# An antibody Fv against ribosome-binding factor A

An arginine stands on a helix of ribosome-binding factor A from Fulvimarina manganoxydans, offering a binder both a charged tip and a long, greasy stem. A second arginine follows it, and nearby lies a hydrophobic surface built from helix, loop and strand. Every structure and outcome here is computed, so any statement about binding is a prediction from a modelled interface.

Target sequence: MRDDMDRIETLIRSRIEEDFTNVPIVRVDVKPDTDEDGEDILWVRVIFDGQPADLDRRAVLKSIGRLRDVLEDIDVYDFPVISFASLADVHAASSA

Starting Fv: VH: QVQLQQWGAGLLKPSETLSLTCAVYGGSIINQFWSWIRQPPGKGLEWIGEIAGTGLTVYNPSLKSRVTISVDTSKNQFSLKLSSVTAADTAVYYCARLKTGLDEDEEDNWGQGTLVTVSS VL: DVVMTQSPLSLPVTPGEPASISCRSSQSLLDSDGKNYLDWYLQKPGQSPQLLIYLASTRYSGVPDRFSGSGSGTDFTLKISRVEAEDVGVYYCMQNLHSLITFGQGTKVEIK

Computed backbone of the complex, before any changes:
């Protein structure tokens, strides 16, 4: 496990909240991993309270680049792989 | 140059599930929004919904209860399912990547269209 | 939903003459980046829609310069300076700023 994960999670959550102002961000889960080629990645799961249509489409498309920018400022070069899930969808999956 | 090729059954009975697949050639499906649009014969275009390559979906509210859009990244494909069809669902169905305006080099790409007829 | 309203819905034209199509949106399409996210499509008979204009006024690659777009906010116009026989088909405006992408009703352009 990386020793700096709390700092990484805080930085990522802060950037996501800055970019997605139309919905409350409930939680951001970050998990380090490696891809099939051995390159370092970060799984980023953004949980928001709202409907998918409330997310800014352009912010979603730009999110990887924006996260890479803030991570590079602290010398983190792991590639962020981002997914978005609504709180309702998370609750529905837990009930099923 | 990205190209979209679509396929699926073109004749359905009422209550069946429409199922269409769109393959993406010449580009990656990841980090893009992929749309389904339909057009009843002689009528205008209706956006059905979209999926980001990460799985985030947004659906037209009028269809949301019956629509599922999915992505298969290993095949570079995305798909449409529309359940409980009626004659009102008869249309030409298109898959598309709609230009977002964020990048000058971004392409606008449409599949060839699939006529789906729902008989009585 | 953002409602897109086109006028006219039918536009008979004579080749060589100008043509103009109006599109109005129920909400502003002007984003904080100063751009209007309004696109124009042409669907020729028997074909898939093809993009003509994006960001209200920018011609898509390969589109002849007789096509031009203008407008801002909620009011937009597509102009064809000299209509050619190959320009027949149905023209649609589409907004892609707000979620739930929406199209205008279409304007059928045909030779009279």
């Amino acid at each position: 496990m990386r020793d700096d994960m709390d700092r990484i999670e805080t930085l990522i959550r802060s950037r996501i909240e800055e970019d997605f102002t139309n919905v409350p961000i409930v939680r951001v889960d970050v998990k380090p991993d490696t891809d099939e080629d051995g390159e370092d990645i970060l799984w980023v799961r953004v949980i928001f309270d709202g409907q998918p249509a409330d997310l800014d489409r352009r912010a979603v498309l730009k999110s990887i680049g924006r996260l890479r920018d803030v991570l590079e400022d602290i010398d983190v070069y792991d590639f962020p792989v981002i997914s978005f899930a609504s709180l309702a969808d998370v609750h529905a999956a837990s009930s099923a | 140059q990205v190209q979209l090729q679509q396929w699926g059954a073109g004749l359905l009975k009422p209550s069946e599930t429409l199922s269409l697949t769109c393959a993406v050639y010449g580009g990656s499906i990841i980090n893009q929004f992929w749309s389904w649009i339909r057009q009843p014969p002689g009528k205008g275009l209706e956006w059905i919904g979209e999926i980001a390559g990460t799985g985030l979906t947004v659906y037209n509210p009028s269809l949301k209860s019956r629509v599922t859009i999915s992505v298969d990244t290993s095949k570079n494909q995305f798909s449409l399912k529309l359940s409980s069809v009626t004659a009102a669902d008869t249309a030409v169905y298109y898959c598309a990547r709609l230009k977002t305006g964020l990048d000058e080099d971004e392409e606008d790409n449409w599949g060839q269209g699939t006529l789906v007829t729902v008989s009585s | 939903d953002v409602v897109m309203t086109q006028s006219p819905l039918s536009l008979p034209v004579t080749p060589g003459e100008p043509a103009s199509i109006s599109c109005r949106s129920s909400q502003s399409l002007l984003d904080s980046d100063g751009k209007n996210y309004l696109d124009w499509y042409l669907q020729k008979p028997g074909q898939s829609p093809q993009l003509l204009i994006y960001l209200a006024s920018t011609r898509y690659s390969g589109v002849p310069d007789r096509f031009s777009g203008s407008g801002s906010g909620t009011d937009f116009t597509l102009k064809i300076s000299r209509v050619e026989a190959e320009d027949v088909g149905v023209y649609y405006c589409m907004q892609n700023l707000h979620s739930l992408i929406t199209f205008g009703q279409g304007t059928k352009v045909e030779i009279k």

Numbering runs sequentially along each chain and follows no antibody scheme. Binder residues carry the prefix VH or VL, and residues without a prefix belong to the target.

In the starting model, that first arginine, R57, forms a salt bridge with VH E50 and rests against VL I101. Along the helix, VH F33 covers V60 and L61, VH T100 meets L61, VH L102 meets L61 and K62, and VH N31 lies against I64. VH L56 reaches across P52, L55, V60 and F84. Each variant is built on the best design so far, called the reference, and compared with it.

1. VL L97I/L100F changes two leucines in CDR-L3. VL L97 only grazes R58, and VL L100 has no consistent contact with the target. The variant ranks about level with the reference and is set aside. Its position on the target is uncertain, so no contacts can be assigned to either new side chain.

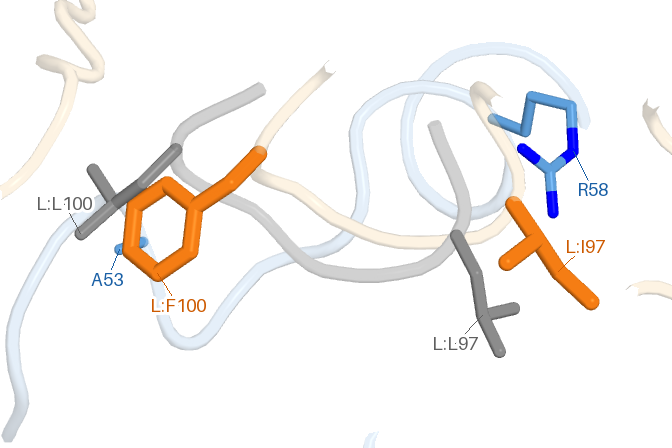
VL L97I/L100F near A53 and R58, with old side chains in gray, new ones in orange and target residues in blue. Each close-up shows one of several predicted models, with close polar atoms joined by dashes; the text counts only contacts that most of the models share.

2. VH T57I/VL Y37R replaces a threonine that brushes P52 and a CDR-L1 tyrosine with no lasting contact. The pair is predicted to be harmless, but brings no gain and is not kept. VH I57 still only brushes P52. VL R37 packs against R58, and VL N96 gains a hydrogen bond to R57. Repulsion between VL R37 and R58, both positive, may cancel the benefit of those contacts.

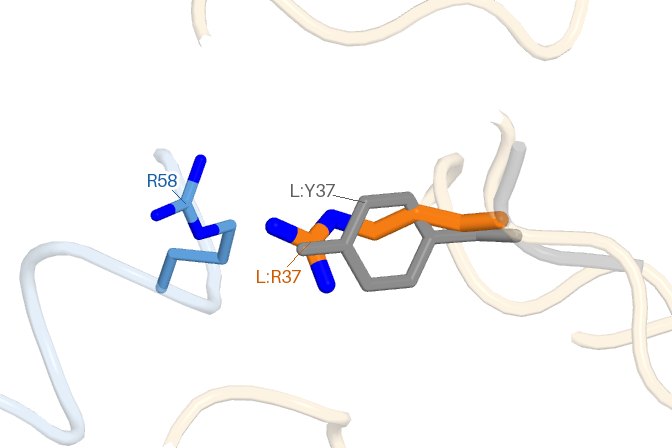
VL Y37R beside R58.

3. VH Q32S/VL Y37S puts serine at two positions that make no regular contact with the target. The variant scores about the same, and the reference stays. VH S32 just reaches L61, VL S37 remains out of contact, and VH T54 settles against I82. Neither original side chain seems to contribute much at this stage.

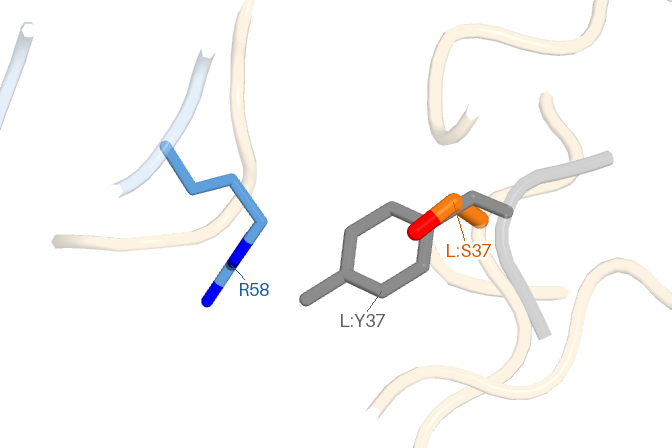
VL Y37S with R58.

4. VH T54S/VL N96E alters a threonine at the edge of I82 and S83 and an asparagine that lightly touches R57. Predicted stability is essentially unchanged, and neither change is kept. VH S54 packs on S83, while VL E96 forms salt bridges with R57 and R58. Salt bridges can look more valuable than they are: charged groups must give up water to pair, which may consume the gain here.

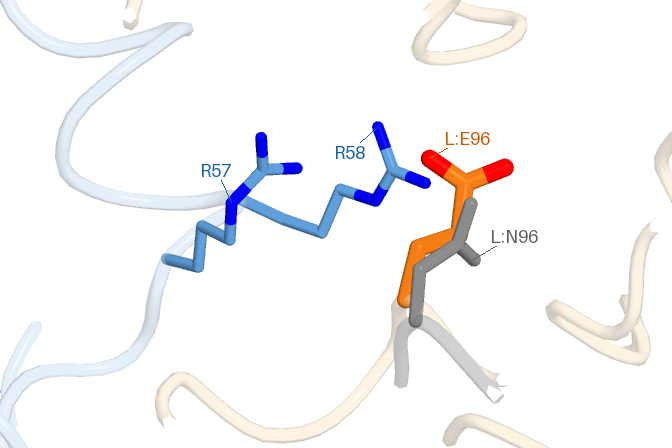
VL N96E with R57 and R58.

5. VH L102N/VL Y37W exchanges the CDR-H3 leucine lying on L61 and K62 and enlarges the unengaged VL tyrosine. The result ranks alongside the reference, which stands. VH N102 loses hold of the target, but VL W37 packs on R58. Hydrogen bonds also appear from VH T54 to the I82 backbone and from VL N96 to R57. Either these gains offset the loss or the leucine matters little.

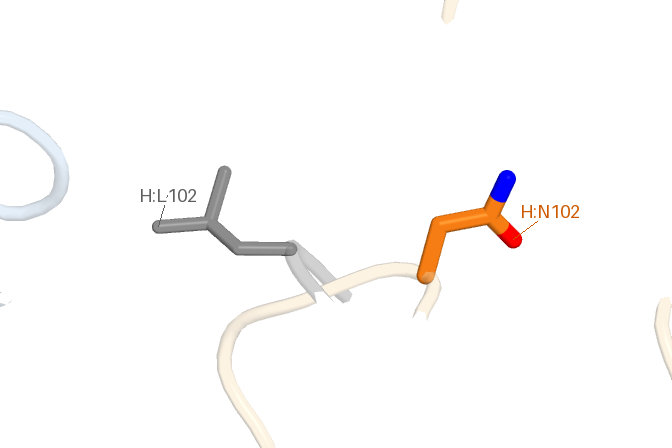
VH L102N, with the old binder laid onto the new pose and no target residue close enough to draw.

6. VH F33Y/VL I101Y puts tyrosine in place of the phenylalanine on V60 and L61 and the isoleucine on R57. The pair is predicted to destabilize the complex and is dropped. The model gives no reliable placement. A hydroxyl against hydrophobic residues could be costly, as could a bulky ring beside R57, but the two cannot be separated.

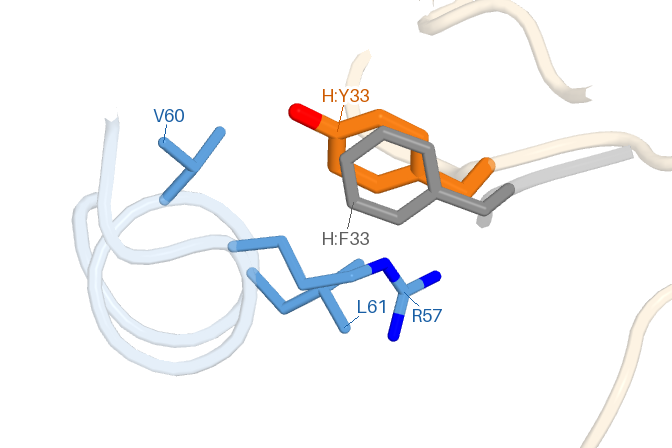
VH F33Y with R57, V60 and L61.

7. VL D33N/N96H removes a CDR-L1 charge that has no steady partner and puts a ring in place of the asparagine grazing R57. This variant scores below the reference and is discarded. Its pose is too uncertain for contacts to explain the decline.

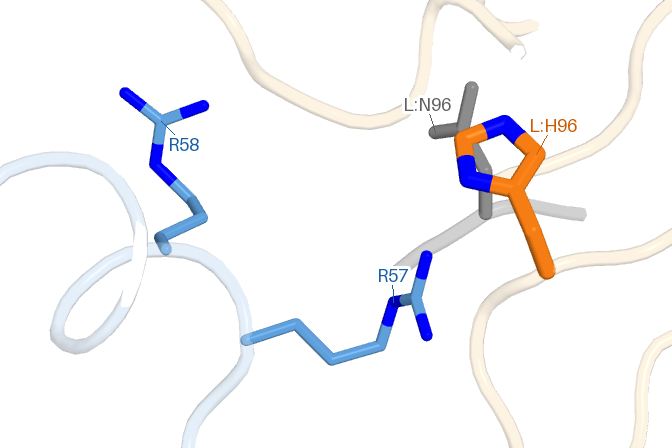
VL N96H near R57 and R58.

8. VL K35N/S99D replaces a lysine that stays clear of the target and a serine that skims R57. The variant ranks higher, and both changes enter the reference. VL N35 makes no steady contact, VL D99 sits near the like charge of D56, and VL N96 gains a hydrogen bond to R57. That bond has also appeared in variants with no gain, so the contacts explain little. A more negative VL may suit the neighbouring arginines.

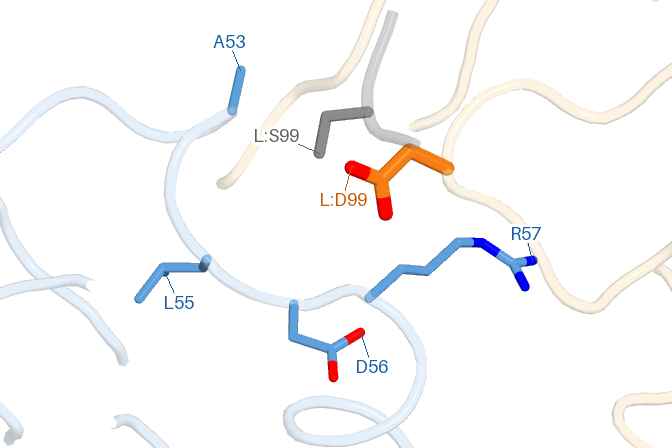
VL S99D with A53, L55, D56 and R57.

9. VL L97P/I101N changes a leucine that now packs on R58 and the isoleucine on R57. The variant scores far below the reference and is rejected. No dependable pose emerges. Proline may distort CDR-L3, and asparagine would offer less hydrophobic cover to the stem of R57, so either change could be responsible.

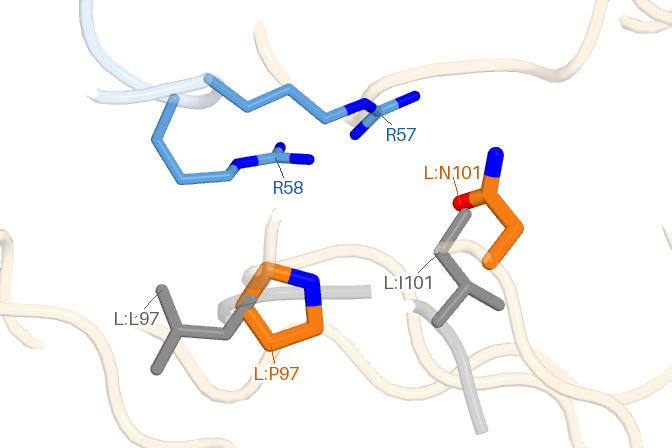
VL L97P/I101N with R57 and R58.

10. VH A52F/T100L enlarges two side chains. VH A52 has no stable contact, while VH T100 packs on L61 and hydrogen-bonds to R58 through backbone. The pair is predicted to stabilize the complex greatly and becomes the reference. VH F52 reaches V60, I64 and F84, apparently filling unused space between helix and strand. VH L100 packs on R57 and retains the backbone bond. Around them, VH F33 gains R57, VH V58 gains P52, and VH L56 trades V60 for F48, although VH N31 leaves V81 and VH L102 leaves L61. Burying more hydrophobic surface is the likely benefit, with the credit belonging to the pair.

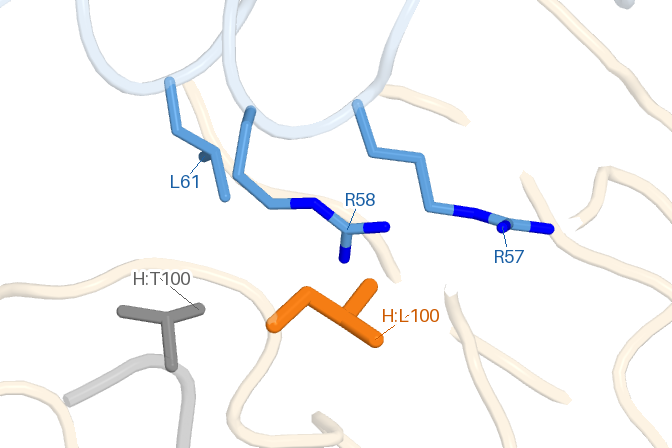
VH T100L with R57, R58 and L61.

11. VH T54Q/L100Q introduces glutamine for a threonine barely in reach of S83 and for the leucine that packs on R57 and bonds to R58. The combination is predicted to be harmful and is not kept. VH Q54 finds no partner, and VH Q100 lies on L61 instead of R57. VL N96 loses a hydrogen bond to R58, VL H98 loses its backbone bond to R57, and VL D99 leaves A53. The leucine may help hold the arginines where CDR-L3 can reach them.

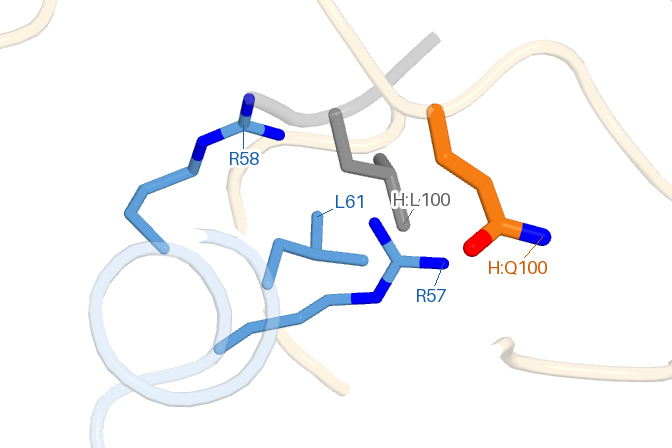
VH L100Q with R57, R58 and L61.

12. VH F33E/VL H98E places acids at the ring covering R57, V60 and L61 and at the histidine with a backbone bond to R57. The variant ranks far lower and is dropped. VL E98 preserves that bond, whereas VH E33 retains only L61. VH L100 slides from R57 to L61, and VH L56 and VH V58 lose F48 and P52, respectively. Loss of the ring is the likelier cause, since a carboxylate is a poor cover for a hydrophobic helix face.

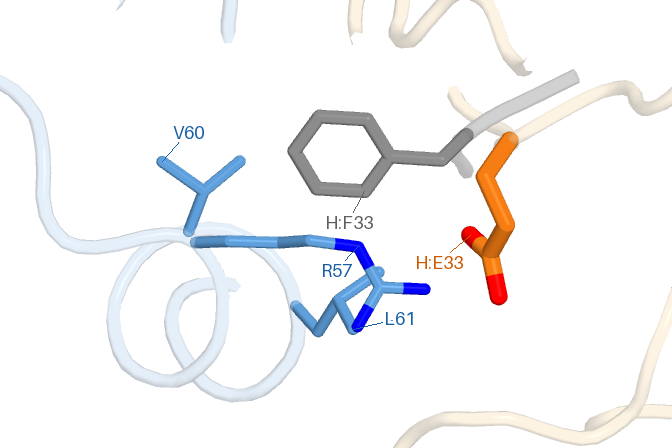
VH F33E with R57, V60 and L61.

13. VH F33Q/VL I101V swaps the same ring for a neutral amide and shortens the isoleucine on R57. Predicted destabilization is large, so the reference holds. VH Q33 keeps only L61, VL V101 hardly reaches R57, and both VH E50 and VH L100 stop packing on that arginine. The resemblance to variant 12 suggests that missing hydrophobic bulk matters even without an added charge, though the shorter valine may contribute.

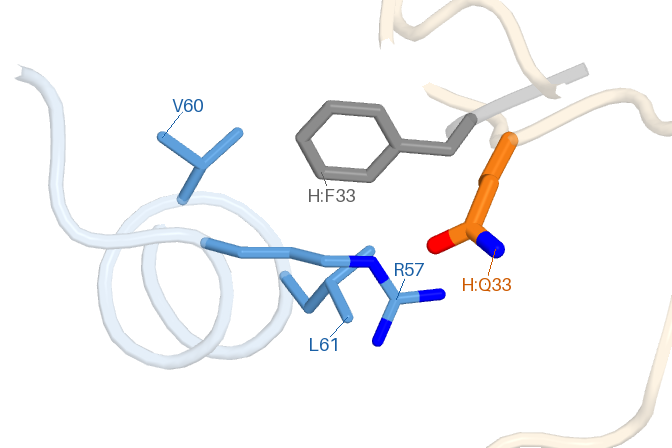
VH F33Q with R57, V60 and L61.

14. VH F52S/L100T shrinks the ring on V60, I64 and F84 and returns the leucine on R57 to threonine. This scores far below the reference and is discarded. VH S52 makes no steady contact, and VH T100 goes back to L61 while keeping the backbone bond to R58. The contacts of VH F33 with R57, VH L56 with F48 and VH V58 with P52 disappear. This near reversal of variant 10 supports the idea that the two large side chains organize the packing around them.

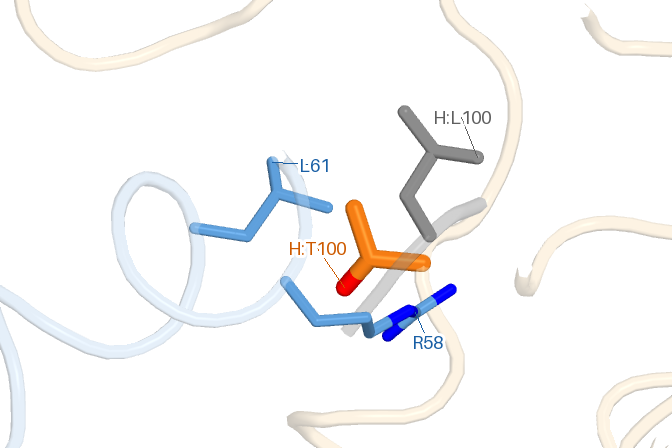
VH L100T with R58 and L61, the old binder laid onto the new pose.

15. VH L100G/VL Y37E removes the side chain resting on R57 and puts an acid in place of the tyrosine, which now packs on R58. The variant ranks lower and is not carried forward. VH G100 keeps only the backbone bond to R58. VL E37 packs on R58, and salt bridges form from VL E37 and VL D31 to R58 and from VL D33 to K62. However, VL N96 loses its hydrogen bonds to R58, and VL H98 its bond to R57. The new charge pairs seem unable to repay the lost packing and bonds.

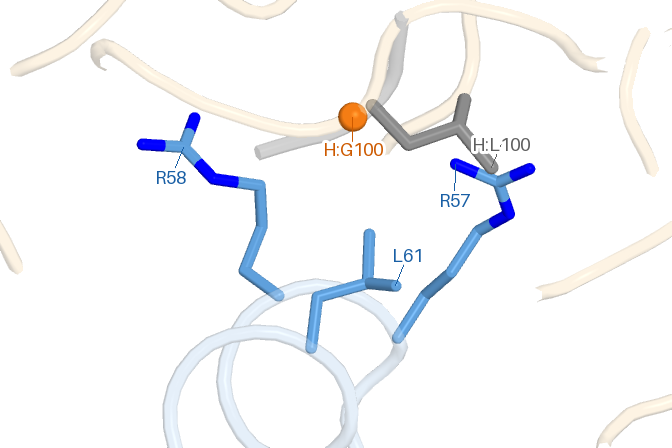
VH L100G with R57, R58 and L61.

16. VH F33S/VL Y37Q replaces the aromatic rings on R57, V60 and L61 and on R58, respectively. The changes are predicted to be harmful together, and the reference remains. VH S33 touches only L61, while VL Q37 both packs on and hydrogen-bonds to R58. VH L56 moves onto V60, and VH L100 and VH L102 onto L61. The lost phenylalanine again looks costly. These substitute contacts may explain why the decline is milder than in variants 12 and 13.

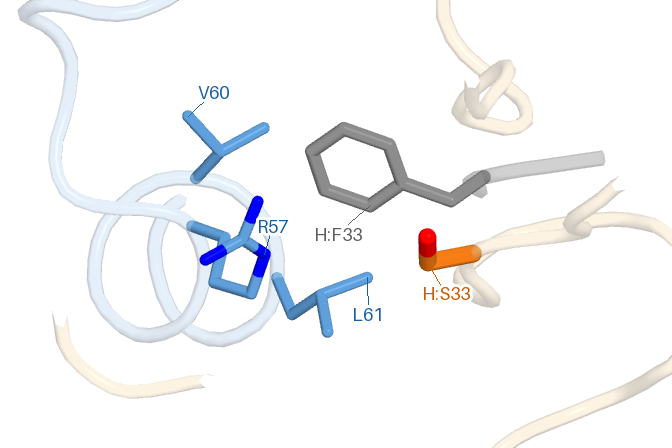
VH F33S with R57, V60 and L61.

17. VH F52A/T54V takes the ring away from V60, I64 and F84 and makes the threonine near S83 hydrophobic. The variant ranks far lower and is rejected. The binder shifts on the target, with VH A52 out of contact and VH V54 on L55 and F84. VH L56 loses F48, and VH I30 loses V81. Because VH L100 is still present, leucine alone seems insufficient to preserve the gain of variant 10, although the valine could also drive the shift.

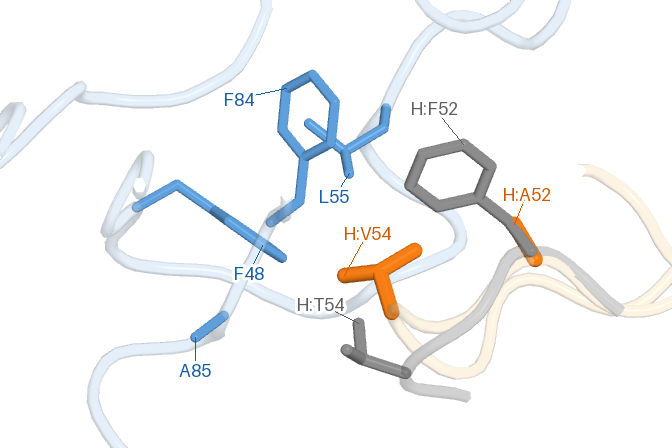
VH F52A/T54V with F48, L55, F84 and A85, the old binder laid onto the new pose.

18. VH T54L/VL Y37M puts nonpolar side chains in place of the threonine skimming S83 and the tyrosine on R58. The pair is predicted to be helpful and becomes the reference. VH L54 lightly touches W43, VL M37 maintains the packing on R58, and VH L102 now packs there too. Flexible methionine may let the binder close around the arginine's stem, but the contact changes are modest and neither substitution is tested alone.

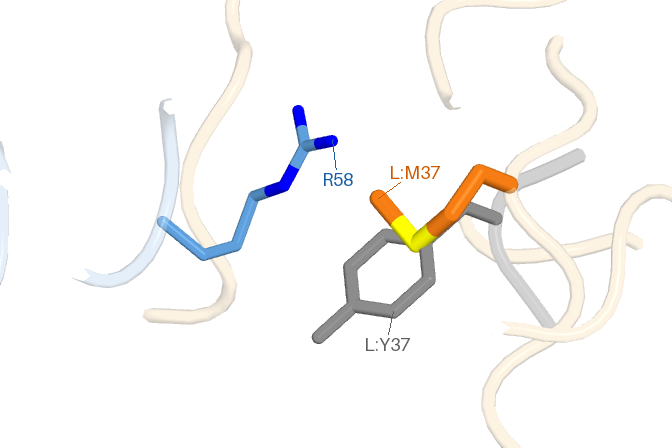
VL Y37M beside R58.

Variant 18 is the best design overall. It carries VH A52F/T54L/T100L and VL K35N/Y37M/S99D, scores far above the start, and has a confidently modelled interface.

Final Fv: VH: QVQLQQWGAGLLKPSETLSLTCAVYGGSIINQFWSWIRQPPGKGLEWIGEIFGLGLTVYNPSLKSRVTISVDTSKNQFSLKLSSVTAADTAVYYCARLKLGLDEDEEDNWGQGTLVTVSS VL: DVVMTQSPLSLPVTPGEPASISCRSSQSLLDSDGNNMLDWYLQKPGQSPQLLIYLASTRYSGVPDRFSGSGSGTDFTLKISRVEAEDVGVYYCMQNLHDLITFGQGTKVEIK

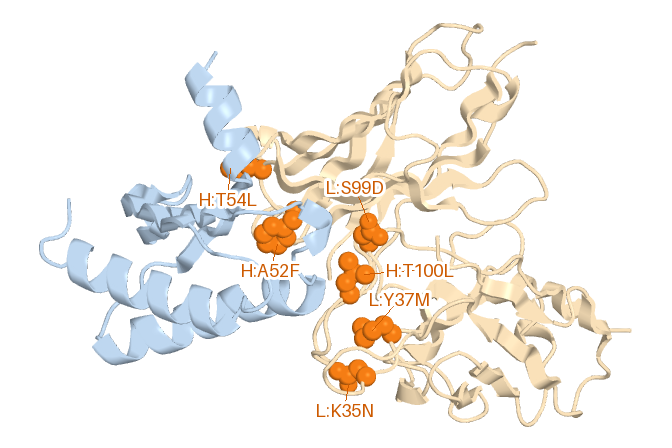
The final complex, with the target in pale blue, the binder in pale orange and side chains that differ from the start as orange spheres.

The predictions favor a binder that covers this target's hydrophobic surface with large nonpolar side chains. Phenylalanine is preferred at VH 33, over R57, V60 and L61, and at VH 52, over V60 and F84. VH L56 extends the cover across F48, P52, L55 and F84, with VH V58 on P52. At the strand, VH I30 meets V81, and VH N31 hydrogen-bonds to the backbone of P80 and I82.

The arginines appear to want packing along their stems as well as polar partners. R57 is enclosed by VH F33, VH L100 and VL I101, pairs with VH E50, and makes backbone hydrogen bonds with VL N96, VL H98 and VL D99. R58 is covered by VL M37 and VH L102. VH 54 and VL 37 seem more permissive, with leucine and methionine the favored combination.

The predictions argue against small or polar residues at VH 33, VH 52 and VH 100, and against giving up packing to add salt bridges. Variants that replace VL I101 or put proline in CDR-L3 also rank lower. Because every change comes paired with another, these preferences are firmest where several variants agree, as at VH 33, VH 52 and VH 100.